Designing a minibinder against the HVO-A0563 N-terminal domain-containing protein

A tryptophan sits on a strand of our target, at a site that mixes aromatic, aliphatic and charged side chains. The target is the HVO-A0563 N-terminal domain-containing protein from unclassified Thermoplasmatales, or possibly one domain of it.

Target sequence: MDEVDLILANDLPFGKLSRLFPDVTFFRWCNSAMDYLEFYGEESDLQEVSAYFPNIEAELNTKIIYSSKKERRLSAMLVCRCSRTNSTIRIAELDNCIWKAPVKYKGGKESLTVVTLLDEYLKKLFSDLNNIGSVDILRKVTVYPESLRDMYTISLQSIFSGMTARQLEIMKSALQHGYFSIP

The starting binder, with 63 residues and two helices: NKEEEFAMELFELYPKYDIKEHDERFSPNRKSEKELNKVFKELKKQFKKEAKELIEKYLKELQ

Predicted starting complex, target first:
């Protein structure tokens, strides 16, 4: 297996969002149910990002179902409408690559780590990403299966979504029984 | 609603450490693979410490 650190630039919705607010850094966690976003910047810039949310909803045909603003941090959760035509993460998944959350966006550039099982999958991913923009490889290293455990952080976003009193109790039990213990 | 507060505090802890790991991986002054793995192990220890403190705080408030 190969672990690959990529720097991307393209005109997909989050790439455009990053260029529109160049002084804001944001991070994206995504699964099949939702995207979780954290924006960092000056309070005035974050207010502008929040005011832009209806445009994000329209472009992605989605809905922001939760948002929270702290001093220099804006968090948002939205229904995942990701496809090959609007998401680099979805392109990577459809090209049989595993990706490591989060994706970082700054100044119209995406920083993304992928894990590929076969060289042909990486070549396909490069071809598809180069068709829509630029791709730079910063690092490519051989990794072993134990590295995959750290790549499932996305599952925590699923736990957060739709939490009930019962689900919170399950989370409490998991924490008490060593959920944070690593095999 | 103490359980919901705990869940939110714990949830906020995961992104914090995911971001720290990401920024180390993509740093302009990138460390060797050996040094990165050492940093990731330390970040994991710090995460466990903060998570344990949150768990202990929550359990104390249930008493």
């Amino acid at each position: 297996m190969d672990e690959v650190d990529l720097i991307l630039a393209n005109d997909l919705p989050f790439g455009k969002l990053s260029r529109l607010f160049p002084d804001v850094t944001f991070f994206r966690w995504c699964n099949s149910a939702m995207d979780y976003l954290e924006f960092y910047g000056e309070e005035s810039d974050l207010q502008e990002v929040s005011a832009y949310f209806p445009n994000i909803e329209a472009e992605l045909n989605t809905k922001i179902i939760y948002s929270s603003k702290k001093e220099r941090r804006l968090s948002a959760m939205l229904v995942c409408r990701c496809s090959r035509t609007n998401s680099t993460i979805r392109i990577a998944e459809l090209d049989n690559c595993i990706w490591k959350a989060p994706v970082k966006y700054k100044g119209g550039k995406e920083s993304l780590t992928v894990v590929t099982l076969l060289d042909e999958y990486l070549k396909k991913l490069f071809s598809d990403l180069n068709n829509i923009g630029s791709v730079d490889i910063l690092r490519k290293v051989t990794v072993y299966p134990e590295s995959l455990r750290d790549m499932y952080t996305i599952s925590l976003q699923s736990i957060f979504s739709g939490m009930t009193a019962r689900q919170l109790e399950i989370m409490k039990s998991a924490l008490q029984h060593g959920y944070f213990s690593i095999p | 609603n103490k359980e919901e507060e705990f869940a939110m505090e714990l949830f906020e802890l995961y992104p914090k450490y995911d971001i720290k790991e990401h920024d180390e991986r993509f740093s302009p002054n990138r460390k060797s693979e050996k040094e990165l793995n050492k940093v990731f192990k330390e970040l994991k220890k710090q995460f466990k410490k903060e998570a344990k403190e949150l768990i202990e705080k929550y359990l104390k408030e249930l008493q």

Every structure here is predicted, and every binding outcome is inferred from those predictions rather than measured. Each trial makes substitutions in the template, meaning the best binder so far.

Problem 1. Say whether Glu3Thr raises binding.

Solution. It doesn't; predicted binding is flat. Neither side chain, near the start of the binder's first helix, holds a steady contact with the target. The pose shifts, but we keep the template.

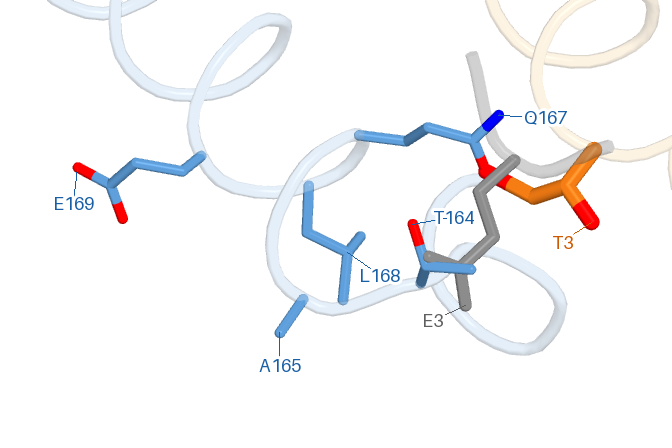
Glu3Thr, with the old side chain gray, the new one orange, and target residues including Gln167 and Glu169 blue. Here and below, any dashes link polar atoms that lie close in one sampled model; the description keeps to bonds found in a majority of the models.

Problem 2. Does Tyr14Lys weaken binding?

Solution. No, it is predicted to strengthen it. In the first helix, tyrosine rests against target Leu156, whereas lysine lies against target Ile154 as the binder repositions. A slimmer, flexible chain may let the helix settle better. Lys14 joins the template.

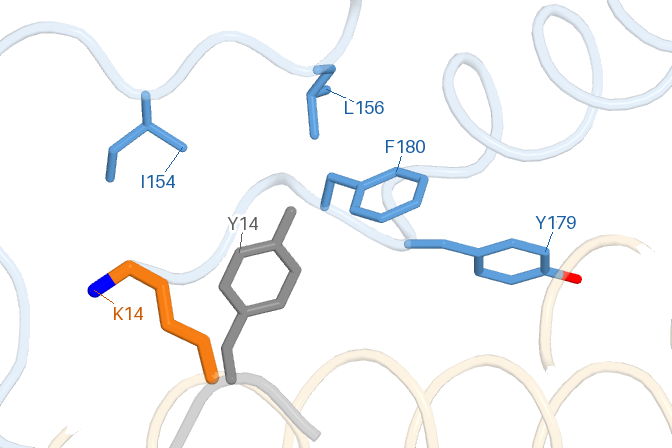
Tyr14Lys with target Ile154, Leu156, Tyr179 and Phe180.

Problem 3. How's binding affected by Asp18Gln?

Solution. It isn't, really, in the model. Both side chains hydrogen-bond from the first helix to target Trp29, which may explain the tie. Packing against target Trp29 and Pro102 disappears, and in the shifted pose binder Arg25 loses its salt bridge to target Glu3. The template stands.

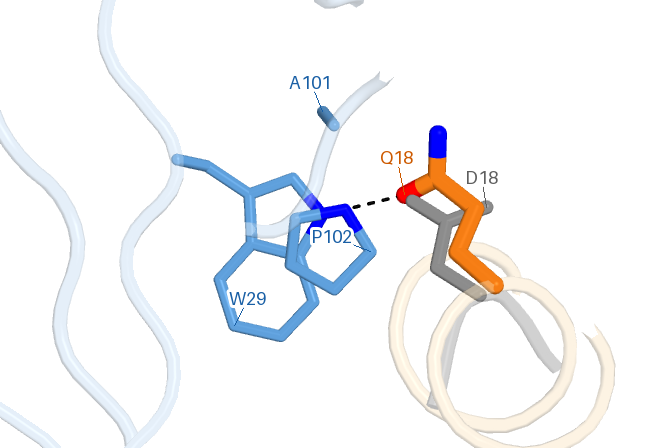
Asp18Gln with target Trp29, Ala101 and Pro102.

Problem 4. Which direction does affinity move with Lys14Val and Lys52Met?

Solution. Downward, by prediction, so we keep neither. Valine loses Lys14's contact with target Ile154, perhaps for lack of reach, and the binder shifts off target Tyr66 and Phe160. Position 52, in the second helix, has no lasting partner either way, though we cannot exclude its influence.

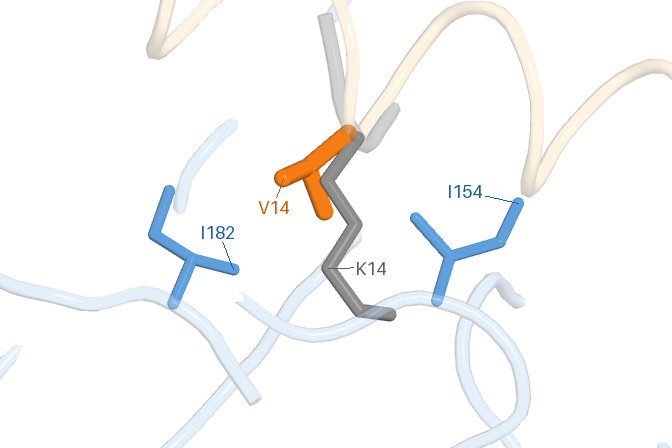
Lys14Val with target Ile154 and Ile182.

Problem 5. Say whether Asn37Lys raises binding.

Solution. It doesn't; computed binding is level. Neither residue engages the target from this second-helix position, so the added charge has no evident partner. Asn37 stays.

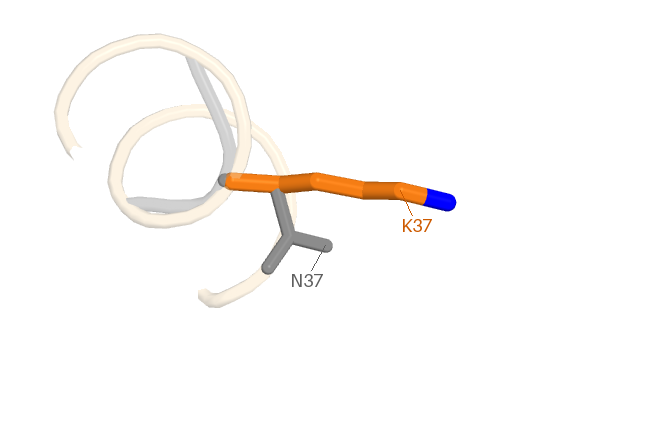
Asn37Lys, with the old binder laid onto the new pose and no target residue near enough to draw.

Problem 6. Do Met8Phe, Pro15Asn, Asp18Gln and Asp23Glu together weaken binding?

Solution. No, they strengthen it in the model, and all four enter the template's first helix. Phe8 keeps the contact with target Tyr66, and Glu23 keeps the salt bridge to target Lys104 while adding packing. Asn15 gives up proline's contact with target Tyr36 but gains a hydrogen bond to target Trp29. Gln18 still bonds to that tryptophan and now meets target Tyr152.

Replacing proline may also steady the helix. Asp18Gln made little difference alone, and no single substitution can take the credit.

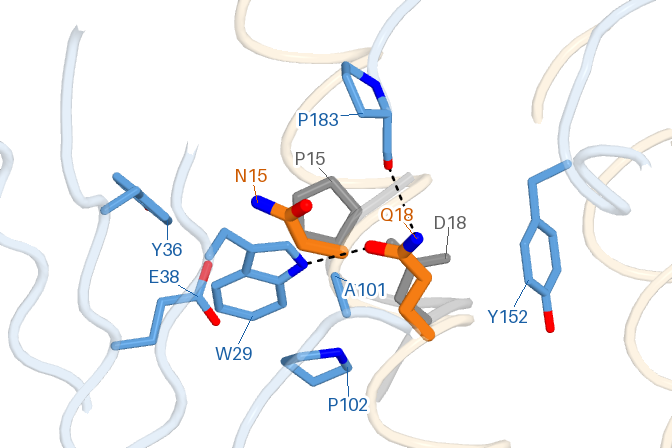
Asp18Gln and Pro15Asn with target residues including Trp29, Tyr36 and Tyr152.

Problem 7. How's binding affected by Lys44Arg?

Solution. Hardly at all, as predicted. From the second helix, lysine leans on target Met151, while arginine hydrogen-bonds to its backbone. This looks like an even trade that preserves the charge, and Lys44 stays.

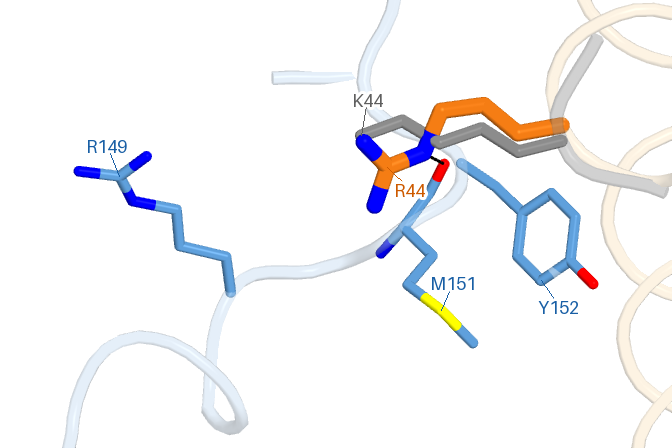
Lys44Arg with target Arg149, Met151 and Tyr152.

Problem 8. Which way does affinity move with Phe8Met and Gln18Trp?

Solution. Predicted affinity moves downward. Met8 leaves target Tyr66 and only grazes target Met77. Trp18 lies against target Trp29, Ala101 and Ile154 and bonds to the Ile154 backbone, but forfeits the hydrogen bond to Trp29. Either loss might outweigh the added packing. The template holds.

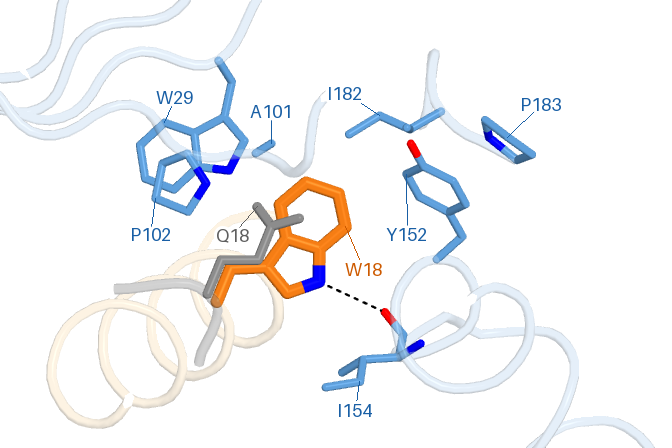
Gln18Trp with target residues including Trp29, Ala101 and Ile154.

Problem 9. Say whether Phe6Trp with Glu21Gln raises binding.

Solution. It does, by prediction, and both first-helix substitutions carry forward. Trp6 retains phenylalanine's contact with target Met171 but not with Phe180. Where Glu21 hydrogen-bonds to target Tyr152, Gln21 bonds to its backbone and touches target Ile154. Elsewhere, binder Leu10 gains target Ile159 and binder Phe11 gains target Leu156. The helix may sit more snugly, through either change or both.

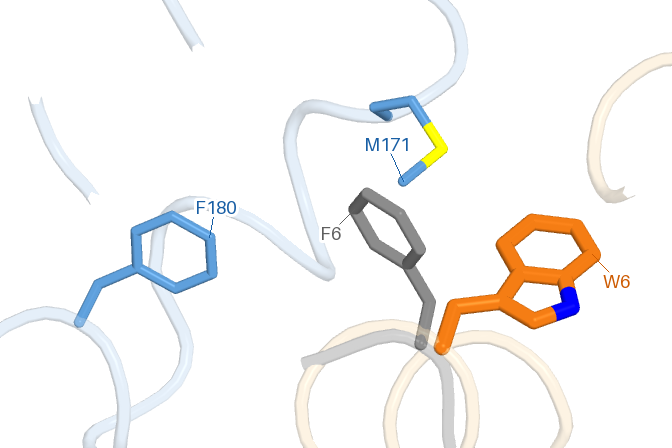
Phe6Trp with target Met171 and Phe180.

Problem 10. Does Arg25Lys weaken binding?

Solution. No, modelled binding looks unaffected. Late in the first helix, both residues form a salt bridge with target Glu3 and sit near the like charge of target Arg139. Lysine adds a bridge to target Asp5 and a hydrogen bond to target Thr113, without evident benefit. Either cation seems to serve, and Arg25 stays.

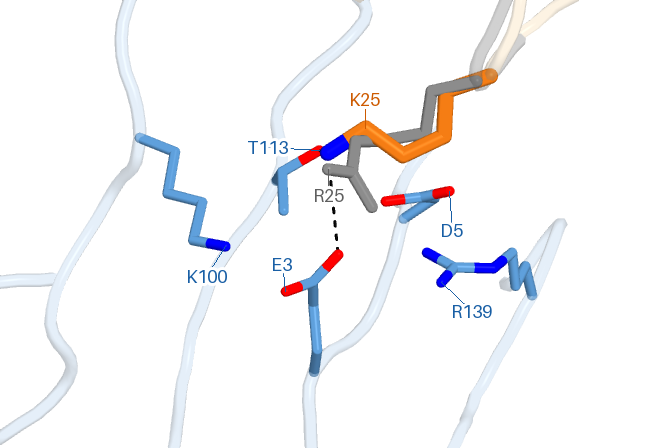
Arg25Lys with target Glu3, Asp5, Lys100, Thr113 and Arg139.

Problem 11. How's binding affected by Glu4Pro and Phe11Ile?

Solution. Negatively, in the prediction, so we drop both. Position 4 trades target His177 for Tyr179. Phe11 spans target Tyr36, Leu156, Tyr179 and Ile182, whereas isoleucine reaches only Ile182. The smaller side chain probably underfills this hydrophobic patch, though proline could also disturb the start of the helix.

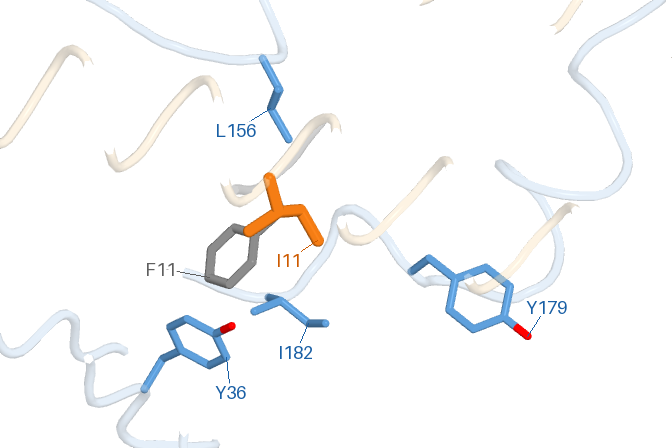
Phe11Ile with target Tyr36, Leu156, Tyr179 and Ile182.

Problem 12. Which direction does affinity move with Glu12Gln, His22Pro, Arg25Leu and Lys44Ile?

Solution. Sharply downward, by prediction, and the template stands. The variant cannot be placed reliably, so we know only the old contacts. Binder Glu12 forms salt bridges with target Lys70 and Arg73, binder Arg25 with target Glu3, and binder Lys44 with target Asp150. Binder His22 hydrogen-bonds to the backbone of target Pro102. Removing those charges while putting proline into a helix plausibly undoes the fit, but we cannot separate the effects.

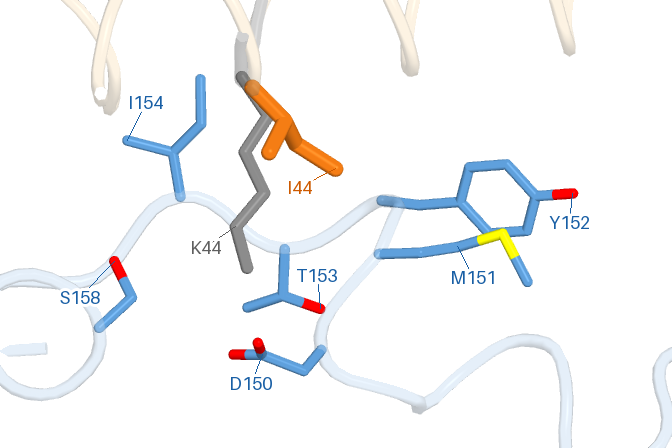
Lys44Ile, with the variant laid onto the earlier pose beside target residues including Asp150, Met151 and Thr153.

Problem 13. Say whether Glu4Gln raises binding.

Solution. It doesn't; expected binding is flat. Both side chains rest on target His177, suggesting that charge matters little at this early helix position. We keep Glu4.

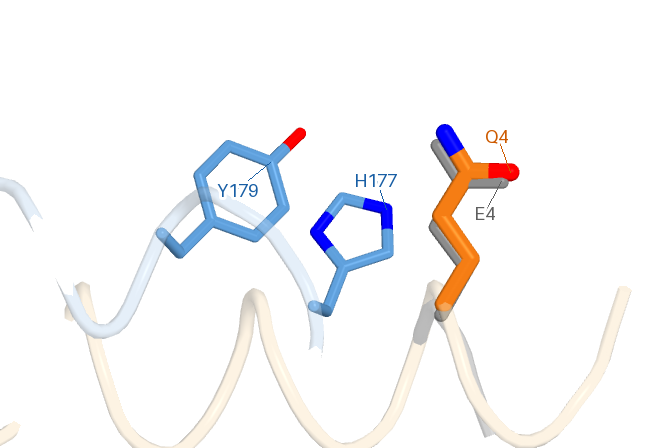
Glu4Gln with target His177 and Tyr179.

Problem 14. Does Gln21Asp weaken binding?

Solution. Yes, in the model it does. Aspartate still hydrogen-bonds to target Tyr152, but loses glutamine's bond to that residue's backbone and its contact with target Ile154. A shorter side chain without an amide donor probably suits this stretch less well. Gln21 stays.

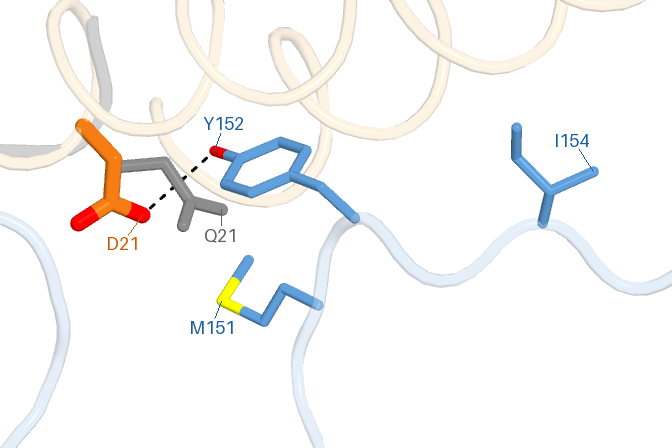
Gln21Asp with target Met151, Tyr152 and Ile154.

Problem 15. How's binding affected by Lys14Tyr, Tyr17Phe, Phe40Met and Leu59Thr?

Solution. Predicted binding suffers, and none is kept. In this template Lys14 hydrogen-bonds to the backbone of target Ile182 and Pro183; tyrosine bonds to the target's Ile154 backbone instead. Position 17 loses target Ile154, while on the second helix position 40 loses target Tyr152 and position 59 loses target Gln167 and Ile170. The pose also moves, so the cost may be widely shared.

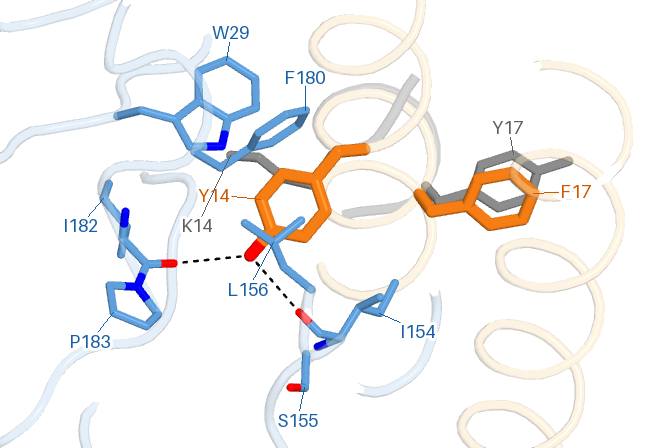
Lys14Tyr and Tyr17Phe with target residues including Ile154, Leu156, Ile182 and Pro183.

Problem 16. Which way does affinity move with Phe8Trp, Tyr17Trp, Ile19Val and Phe26Leu?

Solution. Far downward, as computed, leaving the template unchanged. Trp8 exchanges target Tyr179 for Met77, Trp17 keeps target Ile154, and Val19 loses target Tyr40. Phe26, late in the first helix, nestles among target Asp5, Ile7, Ser111, Leu112 and Leu138, while leucine retains only Ser111. Thinner packing on the target's strands is a likely cause, though this trial does not isolate it.

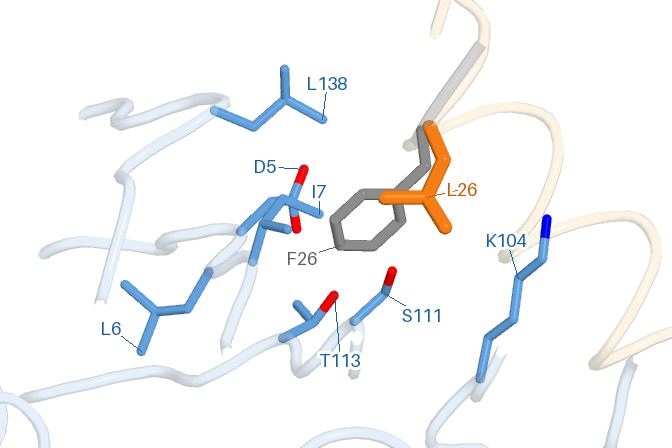
Phe26Leu with target residues including Asp5, Ile7, Ser111 and Leu138.

Problem 17. Say whether Phe26His with Leu62Asp raises binding.

Solution. It doesn't; it lowers predicted binding greatly, and we keep neither. Histidine holds the target's polar Asp5 and Ser111 but loses its hydrophobic Ile7, Leu112 and Leu138. At the end of the second helix, Asp62 loses leucine's contact with target Ile170. Both trials replacing Phe26 fare very badly, which suggests that its nonpolar ring matters, although neither changes it alone.

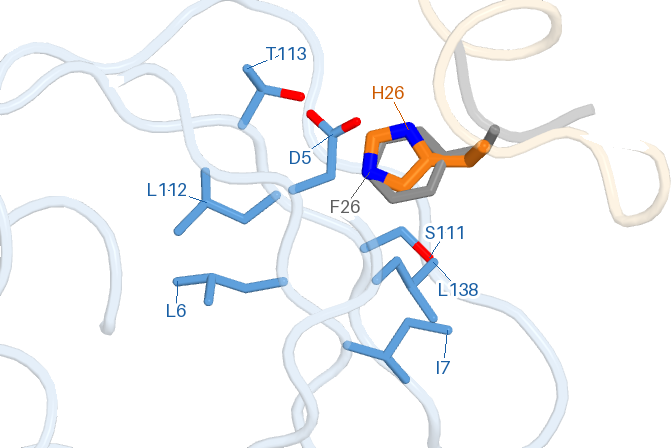
Phe26His with target residues including Asp5, Ile7, Ser111, Leu112 and Leu138.

Problem 18. Do Leu10Ile and Ile55Trp weaken binding?

Solution. Yes, they are predicted to, so the template stands. Ile10 keeps target Ile159 and swaps target Phe180 for Leu156. On the second helix, Trp55 meets target Met163 and Gln167 just as isoleucine does. These contacts explain little, though binder Glu4 and Ala7 both lose target His177, hinting that the start of the first helix loosens.

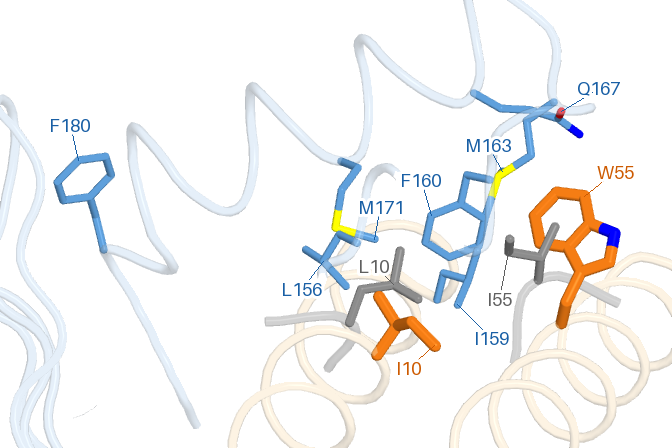
Leu10Ile and Ile55Trp with target residues including Leu156, Ile159, Met163, Gln167 and Phe180.

The best design overall is the template from trial 9, predicted to bind far better than the start. It carries Phe6Trp, Met8Phe, Tyr14Lys, Pro15Asn, Asp18Gln, Glu21Gln and Asp23Glu.

Its sequence: NKEEEWAFELFELKNKYQIKQHEERFSPNRKSEKELNKVFKELKKQFKKEAKELIEKYLKELQ

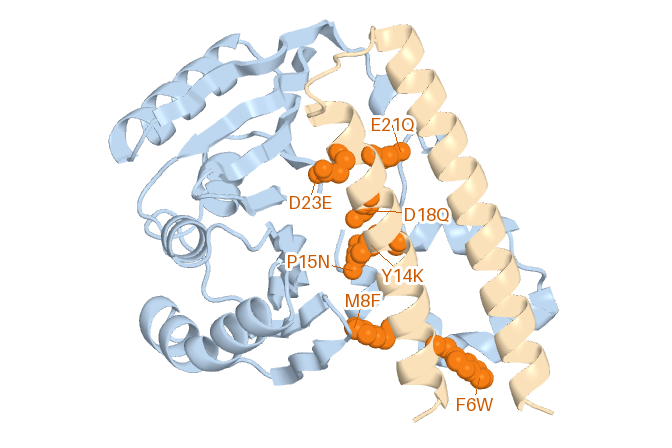
The whole final complex, with the target pale blue, the binder pale orange, and side chains that differ from the start as orange spheres.

What, then, does this target want? The predictions favor a first helix with hydrophobic anchors along its length: Phe8 and Phe11 around target Tyr36 and Tyr179, Leu10 on target Ile159, Ile19 on target Phe27, Trp29 and Tyr40, and Phe26 against target Ile7, Leu112 and Leu138. Between them they favor hydrogen bonders, with Asn15 and Gln18 at target Trp29, and the long Lys14 and Gln21 reaching the target's backbone.

They also favor complementary charges, acidic at binder positions 12 and 23 and basic at 25 and 44, where lysine and arginine do about equally well. The second helix adds nonpolar support through Phe40, Leu59 and Leu62. The predictions argue against tyrosine at 14 and aspartate at 21, each compared singly. Less certainly, since the evidence comes from combined substitutions, they discourage smaller or more polar anchors, tryptophan at 18 or 55, removal of salt-bridging charges, and proline in the first helix.